# Antibody Fv variants against a NifU C-terminal domain protein

The target was the NIF system FeS cluster assembly NifU C-terminal domain-containing protein.

Target sequence: MTVSETIIEDALETMRPFLKKDGGDVELVSYENKVVTLKLLGACSTCSISHFTMKAGLEETIKNMLPEVLEVLAVE

Starting Fv, numbered sequentially along each chain: VH: EVQLVQSGAEVKKPGSSVKVSCKASGGTSTDVMFSWVRQAPGQGLEWMGAIVPIFQVANYAQKFQGRVTITADESTSTAYMELSSLRSEDTAVYYCARQAVFDDKVHYWGQGTLVTVSS VL: NFMLTQPHSVSESPGKTVTISCTRSSGSITSLAVQWYQQRPGSAPTTVIYENSNRASGVPDRFSGSIDSSSNSASLTISGLKTEDEADYYCQSVDFFRLQFIFGGGTKLTVL

Predicted structure:
């Protein structure tokens, strides 16, 4: 795992308490060309507002800890 | 239970800006999202953007990128929407809506704020 | 972004049943949940259905929401129509990848 990927994993860990409130979790899929790709996991995979909020929070936390990130994308 | 009260109607000239406020009362959750939605006369609902106050992250509809700024003050439970470079086509009723992320996922809507843009 | 397409208007008599469709243009309707809002003339919208099929508090059980993945659409069904049901109805979903809320164009329900 690269230094950048370790920083990204630390950012995900800070957000996991919020994700767990809705039975959710997150997985780092890749970090390539300054684009972070995540997979959101959890019991409420179709809950529009929870997913919107979690992606917004994940993106903010990652960019704060690794400012060179250009985009944070999520996949199913 | 949760009530959203918006600032009063405004009349603006083209090229100016407007800032509309939306204060929530009766709610205690910090895990919320505020959305701003407008409705031109006789038209449908048009999403402008949203903010998640705990993260202070705003997302904007593509149409409004560069003209809209959405902010929130957690300490006062108030969201703000500022729209710049106003045109006559921006004449609309502007609504805020608030939804708790984890508990009550129903959107609660403000009463609307009429913004009229005319010379 | 995808579009959500609704009929412009529907009408039906009191006591009857009406269904308002909401068809998603690209990607799956099952990707993220669909909400339905009611807007009576001169009033702010109110939520009637959230997360596909859950009624908001105070909404009568004659309102129901459903998803049909084969037609890539959501539906709002109102049975036992009453004159107070005359309103505009909007469906709404989210484009998750772009973090965009998408509203349908709205449907005017007339109760004759």
């Amino acid at each position: 795992m690269t230094v950048s990927e370790t920083i990204i994993e630390d950012a995900l860990e800070t957000m996991r308490p919020f994700l767990k409130k809705d039975g959710g979790d997150v997985e780092l899929v890749s970090y390539e060309n300054k684009v972070v790709t995540l997979k959101l996991l959890g019991a409420c995979s179709t809950c529009s507002i929870s997913h919107f909020t979690m992606k917004a929070g994940l993106e903010e936390t990652i960019k704060n800890m690794l400012p060179e990130v250009l985009e944070v994308l999520a996949v199913e | 239970e949760v009530q959203l009260v918006q600032s009063g109607a405004e009349v603006k000239k083209p090229g100016s800006s407007v800032k509309v406020s939306c204060k929530a009362s009766g709610g205690t959750s910090t895990d919320v999202m505020f959305s701003w939605v407008r409705q031109a006369p006789g038209q449908g609902l048009e999403w402008m953007g949203a903010i998640v106050p705990i993260f202070q992250v705003a997302n904007y509809a593509q149409k409004f990128q560069g003209r809209v700024t959405i902010t929130a003050d957690e300490s006062t439970s108030t969201a703000y929407m500022e729209l710049s470079s106003l045109r006559s086509e921006d004449t609309a009723v502007y609504y805020c809506a608030r939804q708790a992320v984890f508990d009550d996922k129903v959107h609660y809507w403000g009463q609307g704020t009429l913004v009229t843009v005319s010379s | 972004n995808f579009m959500l397409t609704q009929p412009h208007s529907v009408s039906e008599s009191p006591g009857k049943t009406v269904t308002i469709s909401c068809t998603r243009s690209s990607g799956s309707i099952t990707s993220l949940a669909v909400q339905w809002y009611q807007q009576r003339p001169g009033s702010a919208p109110t939520t009637v259905i959230y997360e596909n099929s859950n009624r908001a508090s105070g909404v009568p059980d004659r309102f129901s929401g459903s998803i049909d993945s084969s037609s890539n659409s959501a539906s709002l069904t109102i049975s036992g129509l009453k004159t107070e049901d005359e309103a505009d109805y909007y469906c709404q979903s989210v484009d998750f990848f772009r973090l965009q809320f998408i509203f349908g164009g709205g449907t005017k329900l007339t109760v004759l």

All structures and binding effects described here were computed, and however plausible they seem, none was measured.

## VH Q99F

VH Q99F scored far above the starting design and became the reference. Both glutamine and phenylalanine at this CDR-H3 position lay against target I49, but the ring probably made a better partner for that aliphatic side chain than the polar amide had. Elsewhere, VL Q35 gained a hydrogen bond to target S48, and VH V101 lost contact with target S50.

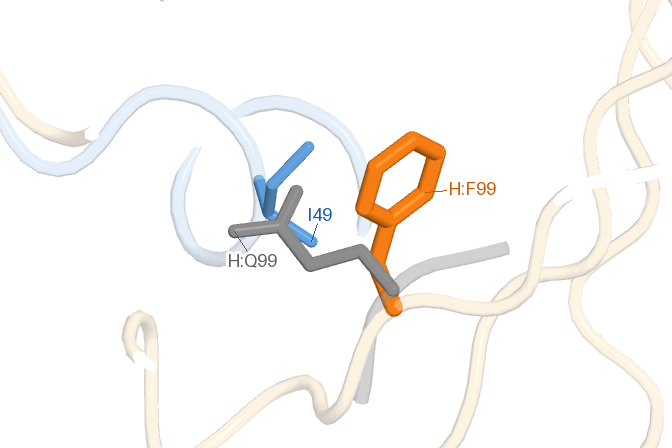
VH Q99F beside target I49, with the old side chain in gray, the new one in orange and the target residue in blue. Each close-up shows one of several predicted models, with close polar atoms joined by dashes; the description keeps to bonds found in a majority of the models.

## VH I54P and F55Y

With I54P and F55Y in CDR-H2, predicted affinity was far lower than for the reference. VH I54 had rested on target F18, whereas proline made no stable target contact. VH Y55 retained the old ring's packing with target M15, F18 and G57. Proline's lost contact and constrained backbone offered the simpler explanation, although a cost from the tyrosine hydroxyl could not be excluded.

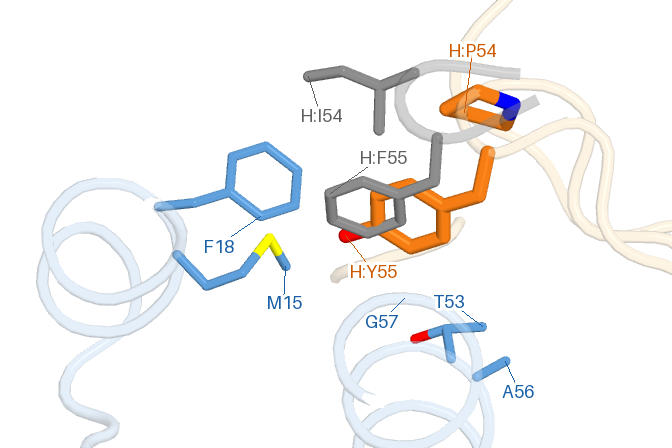
VH I54P and F55Y with target M15, F18, T53, A56 and G57.

## VH V101Q and VL F96Y

The variant combining VH V101Q and VL F96Y scored far below the reference. In CDR-H3, glutamine added a hydrogen bond to target T53 but gave up valine's contact with target F18. In CDR-L3, tyrosine stayed against target H51 and lost K55 and A74. VH F102 also parted from target F18 and D22. The new hydrogen bond apparently did not repay the packing lost across both chains.

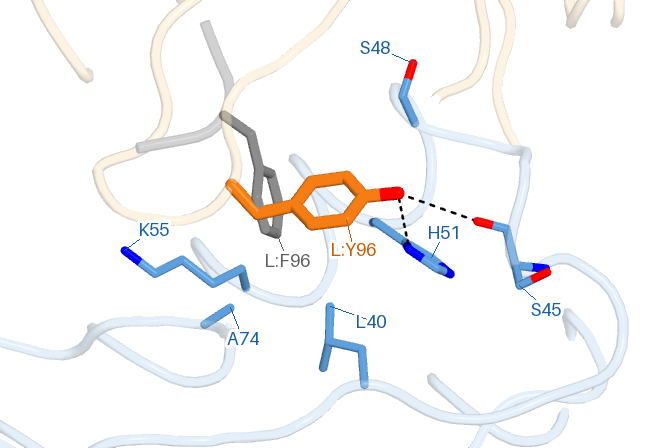
VL F96Y with target L40, S45, S48, H51, K55 and A74.

## VH M33L

VH M33L left predicted affinity about the same and was not retained. Leucine replaced methionine against target F52, suggesting that either nonpolar side chain suited this CDR-H1 position. Target S48 lost its hydrogen bonds with VL E51 and gained one with the VL A33 backbone.

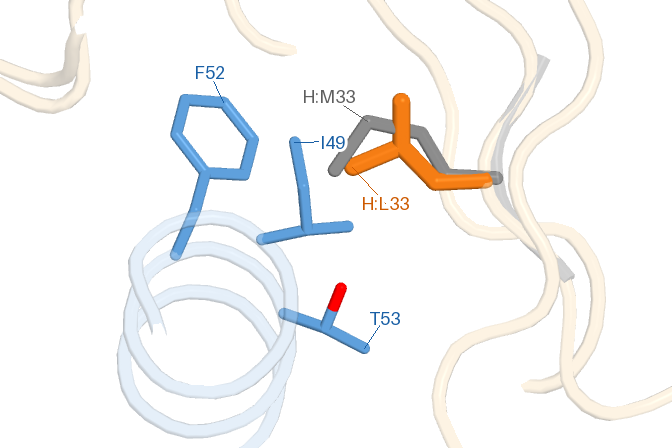
VH M33L near target I49, F52 and T53.

## VH I54F and VL V94N

VH I54F with VL V94N scored about level with the reference, which stayed in place. Phenylalanine preserved the nonpolar contact with target F18. In CDR-L3, valine had touched target S48 and F52; asparagine left F52 and hydrogen-bonded to S48, while VL Q35 lost its own bond to that serine. These exchanges may have roughly cancelled.

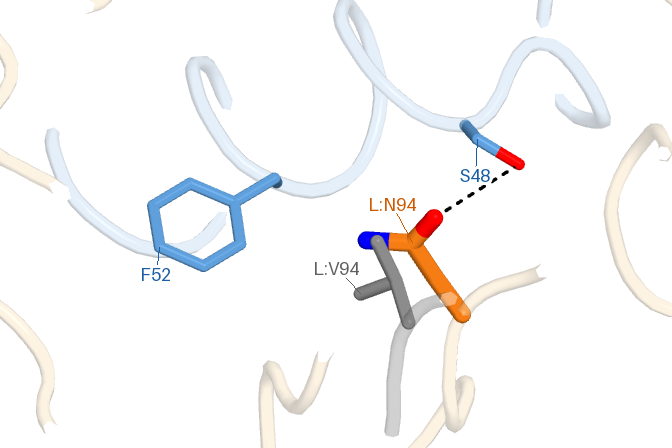
VL V94N beside target S48 and F52.

## VH F102D and VL F97S

Predicted affinity was much lower when VH F102D accompanied VL F97S. The CDR-H3 phenylalanine had reached target F18, K21, D22 and M54, but aspartate held no lasting contact, and the salt bridge from VH D31 to target K21 also disappeared. In CDR-L3, serine kept the backbone hydrogen bond to target K55 but no longer reached target L73. Removing either ring could have contributed.

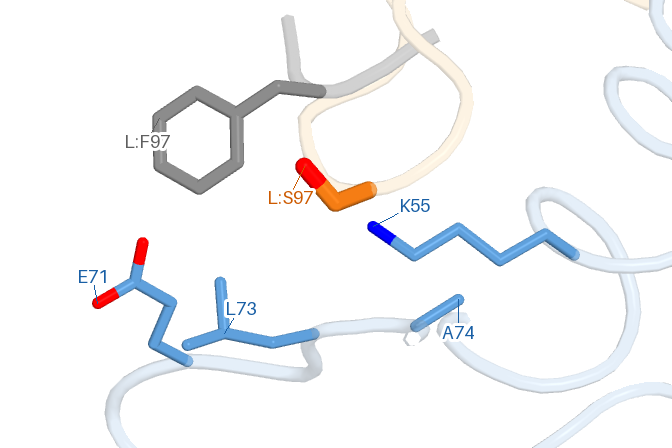
VL F97S with target K55, E71, L73 and A74.

## VH D104S and VL F96E

Together, VH D104S and VL F96E made little difference to predicted affinity, and neither was kept. VH position 104 only grazed target C47 with either side chain. At VL position 96, glutamate lost the packing with target H51, K55 and A74, and its backbone bonded to H51 instead of K55. The ring therefore seemed dispensable, unless the VH substitution masked its loss.

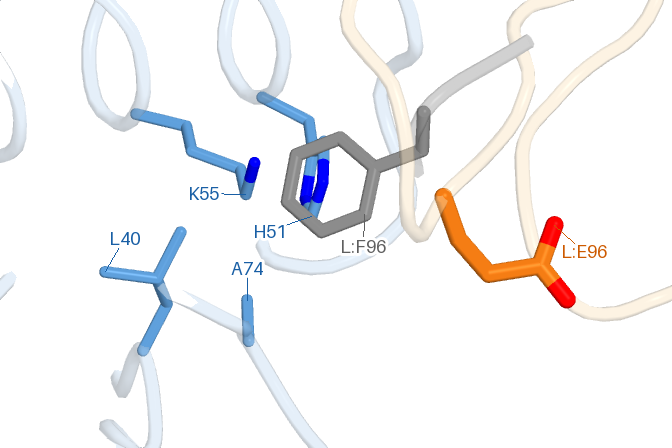
VL F96E with target L40, H51, K55 and A74.

## VH F55I

VH F55I scored roughly the same as the reference and was not carried forward. Isoleucine remained against target F18 without reaching M15 or G57, as phenylalanine had. Nonpolar contact with F18 may have been sufficient at this CDR-H2 position.

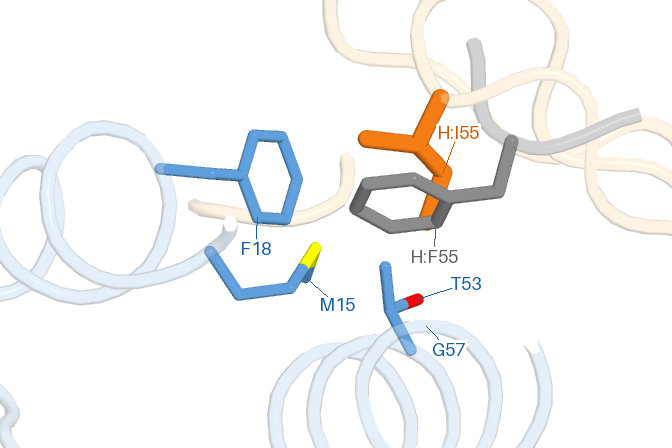
VH F55I with target M15, F18, T53 and G57.

## VH F102D and VL S31E

Paired with VL S31E, VH F102D scored below the reference. Aspartate surrendered the ring's contacts with target F18, K21 and M54 and merely brushed D22, which carries the same charge. VL position 31, in CDR-L1, stayed at the fringe of target S45 and T46. The contacts pointed toward the VH substitution as the cause, though it was not tested alone.

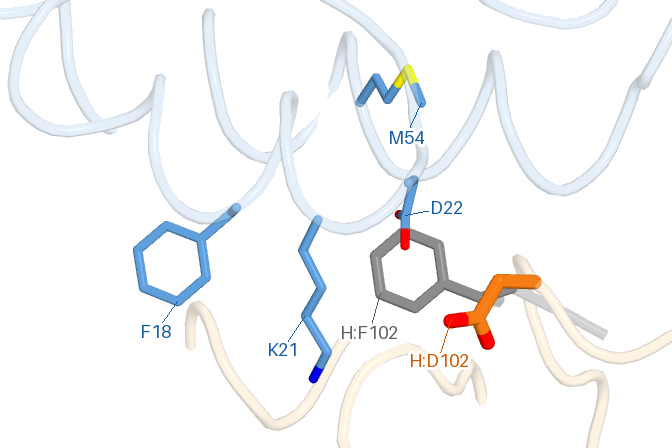
VH F102D with target F18, K21, D22 and M54.

## VL F96N and F97N

VL F96N and F97N gave higher predicted affinity, and both joined VH Q99F in the reference. VL N96 lost target A74, kept H51 and K55, and added a hydrogen bond to the backbone of target F52. VL N97 preserved the contacts with target K55 and L73 while bonding to the backbone of A74. The small amides plausibly satisfied backbone groups that phenylalanine side chains could not, although VL E51 lost its bonds to target S48.

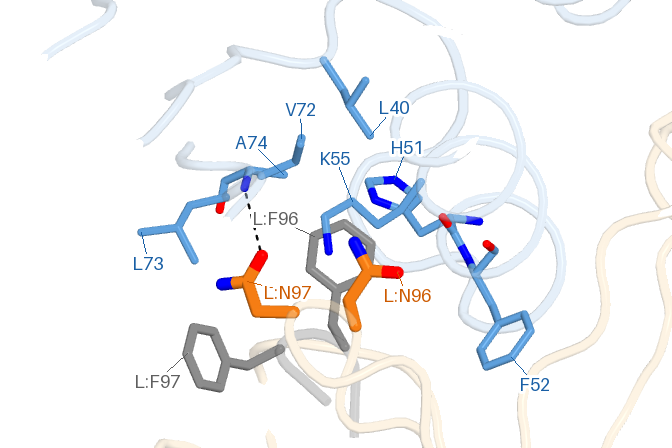
VL F96N and F97N with target L40, H51, F52, K55, V72, L73 and A74.

## VL L99R

VL L99R scored below the updated reference. Arginine maintained this CDR-L3 position's packing with target F52, K55 and A56 and formed a salt bridge with E59, but it also placed positive charge near K55. That repulsion, along with lost contact between VH V57 and target A56, may have outweighed the salt bridge.

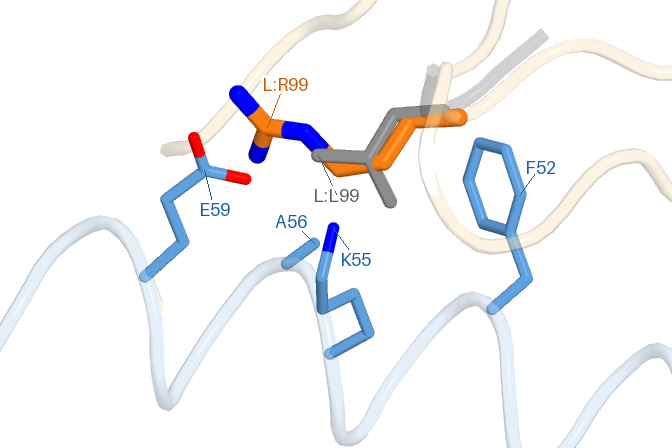
VL L99R with target F52, K55, A56 and E59.

## VH M33S and VL L32N

The VH M33S and VL L32N variant had far lower predicted affinity. Serine lost methionine's contact with target F52 and scarcely reached T53. In CDR-L1, leucine had fitted against target T46, S48 and H51, whereas asparagine only skimmed T46 and S48. Both substitutions removed nonpolar packing, a likely cause of the decline, but their shares could not be separated.

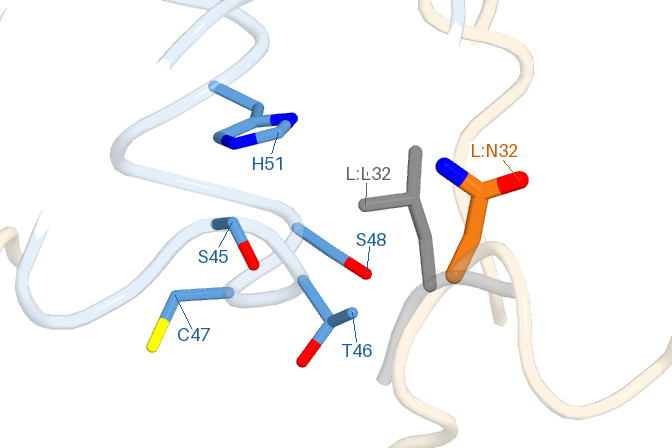
VL L32N with target S45, T46, C47, S48 and H51.

## VL S31T and F101D

Combining VL S31T with F101D lowered predicted affinity. Threonine gained packing and a hydrogen bond with target E76, where serine had made only glancing contact with target S45 and T46. In CDR-L3, aspartate lost the ring's packing against target I49 and F52, and VL N96 lost its bonds to target F52 and K55. Putting a charge beside this hydrophobic patch probably cost more than threonine supplied.

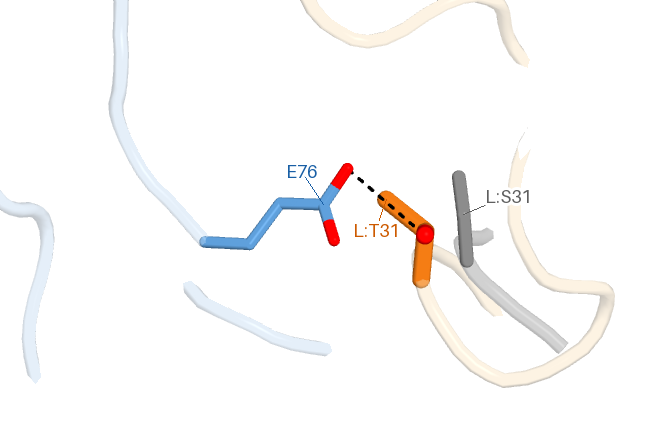
VL S31T beside target E76.

## VL A33G and N96L

VL A33G with N96L scored above the reference and replaced it. In CDR-L1, glycine kept the backbone-to-backbone hydrogen bond with target T46 but lost the bond to S48, which VL E51 engaged again. Leucine retained the contacts with target H51 and K55 without asparagine's bond to the F52 backbone. The gain could have come from rearranged bonding around target S48, from leucine's nonpolar surface, or from both.

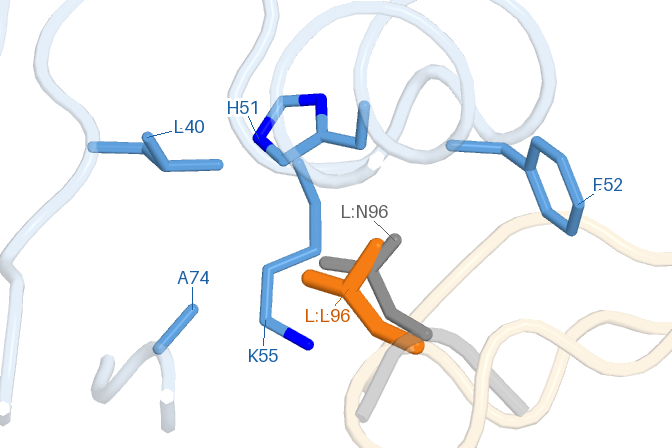
VL N96L with target L40, H51, F52, K55 and A74.

## VH D31L and VL L99N

Predicted affinity fell far below the reference with VH D31L and VL L99N. In CDR-H1, the salt bridge to target K21 gave way to packing with target L19 and a backbone hydrogen bond to D22. VL N99 hardly reached target F52, K55 and A56, which leucine had covered. The Fv also shifted on the target: VH T30 gained hydrogen bonds, while CDR-H2 lost contacts with target F18, F52 and A56. The penalty thus seemed spread across the interface.

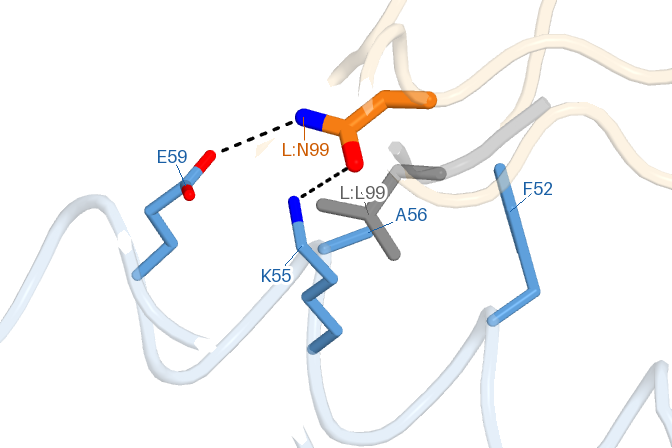
VL L99N with target F52, K55, A56 and E59.

## VH V101I and F102D

VH V101I with F102D scored about even with the reference and was not adopted. Isoleucine sat against target T53 as valine had. Aspartate lost the packing with target K21 and D22 and brought like charge near D22. In this reference, VH F102 already lacked its earlier contacts with target F18 and M54, so there may have been less to lose. Isoleucine may also have compensated, but the contacts did not settle this.

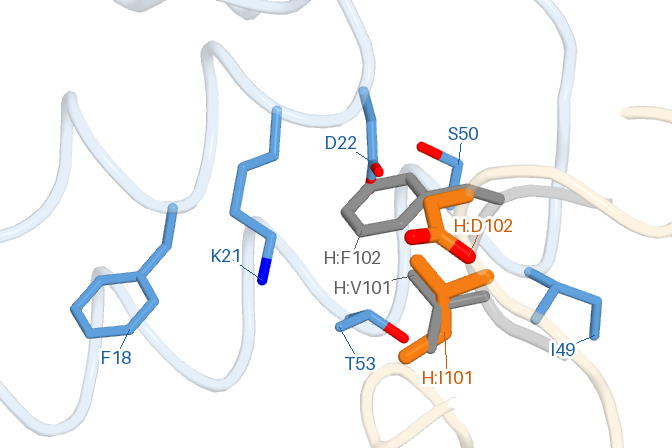
VH V101I and F102D with target F18, K21, D22, I49, S50 and T53.

## VH Q99F with VL A33G, F96L and F97N

The best design overall carried VH Q99F and VL A33G, F96L and F97N. It scored far above the start, and its interface was predicted with confidence.

Final sequence: VH: EVQLVQSGAEVKKPGSSVKVSCKASGGTSTDVMFSWVRQAPGQGLEWMGAIVPIFQVANYAQKFQGRVTITADESTSTAYMELSSLRSEDTAVYYCARFAVFDDKVHYWGQGTLVTVSS VL: NFMLTQPHSVSESPGKTVTISCTRSSGSITSLGVQWYQQRPGSAPTTVIYENSNRASGVPDRFSGSIDSSSNSASLTISGLKTEDEADYYCQSVDLNRLQFIFGGGTKLTVL

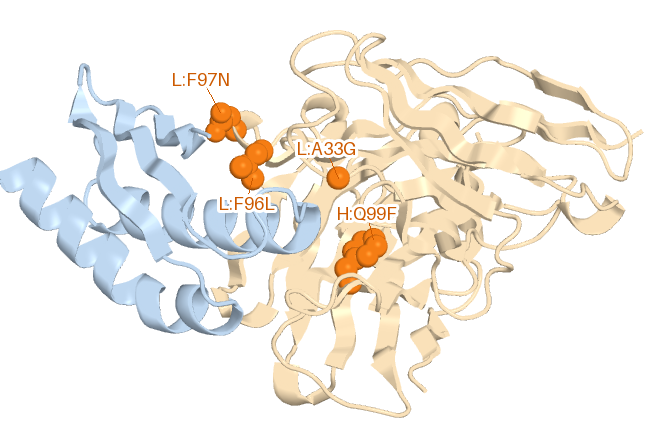
The whole final complex, with the target in pale blue, the binder in pale orange and side chains that differ from the start as orange spheres.

## What the predictions favored

The predictions favored nonpolar side chains around target I49 and F52. Phenylalanine at VH 99 gave the clearest evidence, since it was introduced alone. Paired substitutions also supported keeping VL F101, L32 and L99, and methionine or leucine served at VH 33. Against target F18, isoleucine or phenylalanine was tolerated at VH 54 and 55.

Polar groups appeared useful where they had specific partners: VL N97 at the target A74 backbone, VL Q35 and E51 at target S48, and VH D31 at target K21. VL 96 did not need a ring, and did best as leucine alongside VL G33.

The predictions argued against arginine at VL 99 and, less directly, against proline at VH 54 or small polar and acidic residues in place of hydrophobic packing. Phenylalanine remained the safer choice at VH 102, although aspartate was tolerated in one combination. A new hydrogen bond or salt bridge did not ensure higher predicted affinity, especially when packing was lost with it.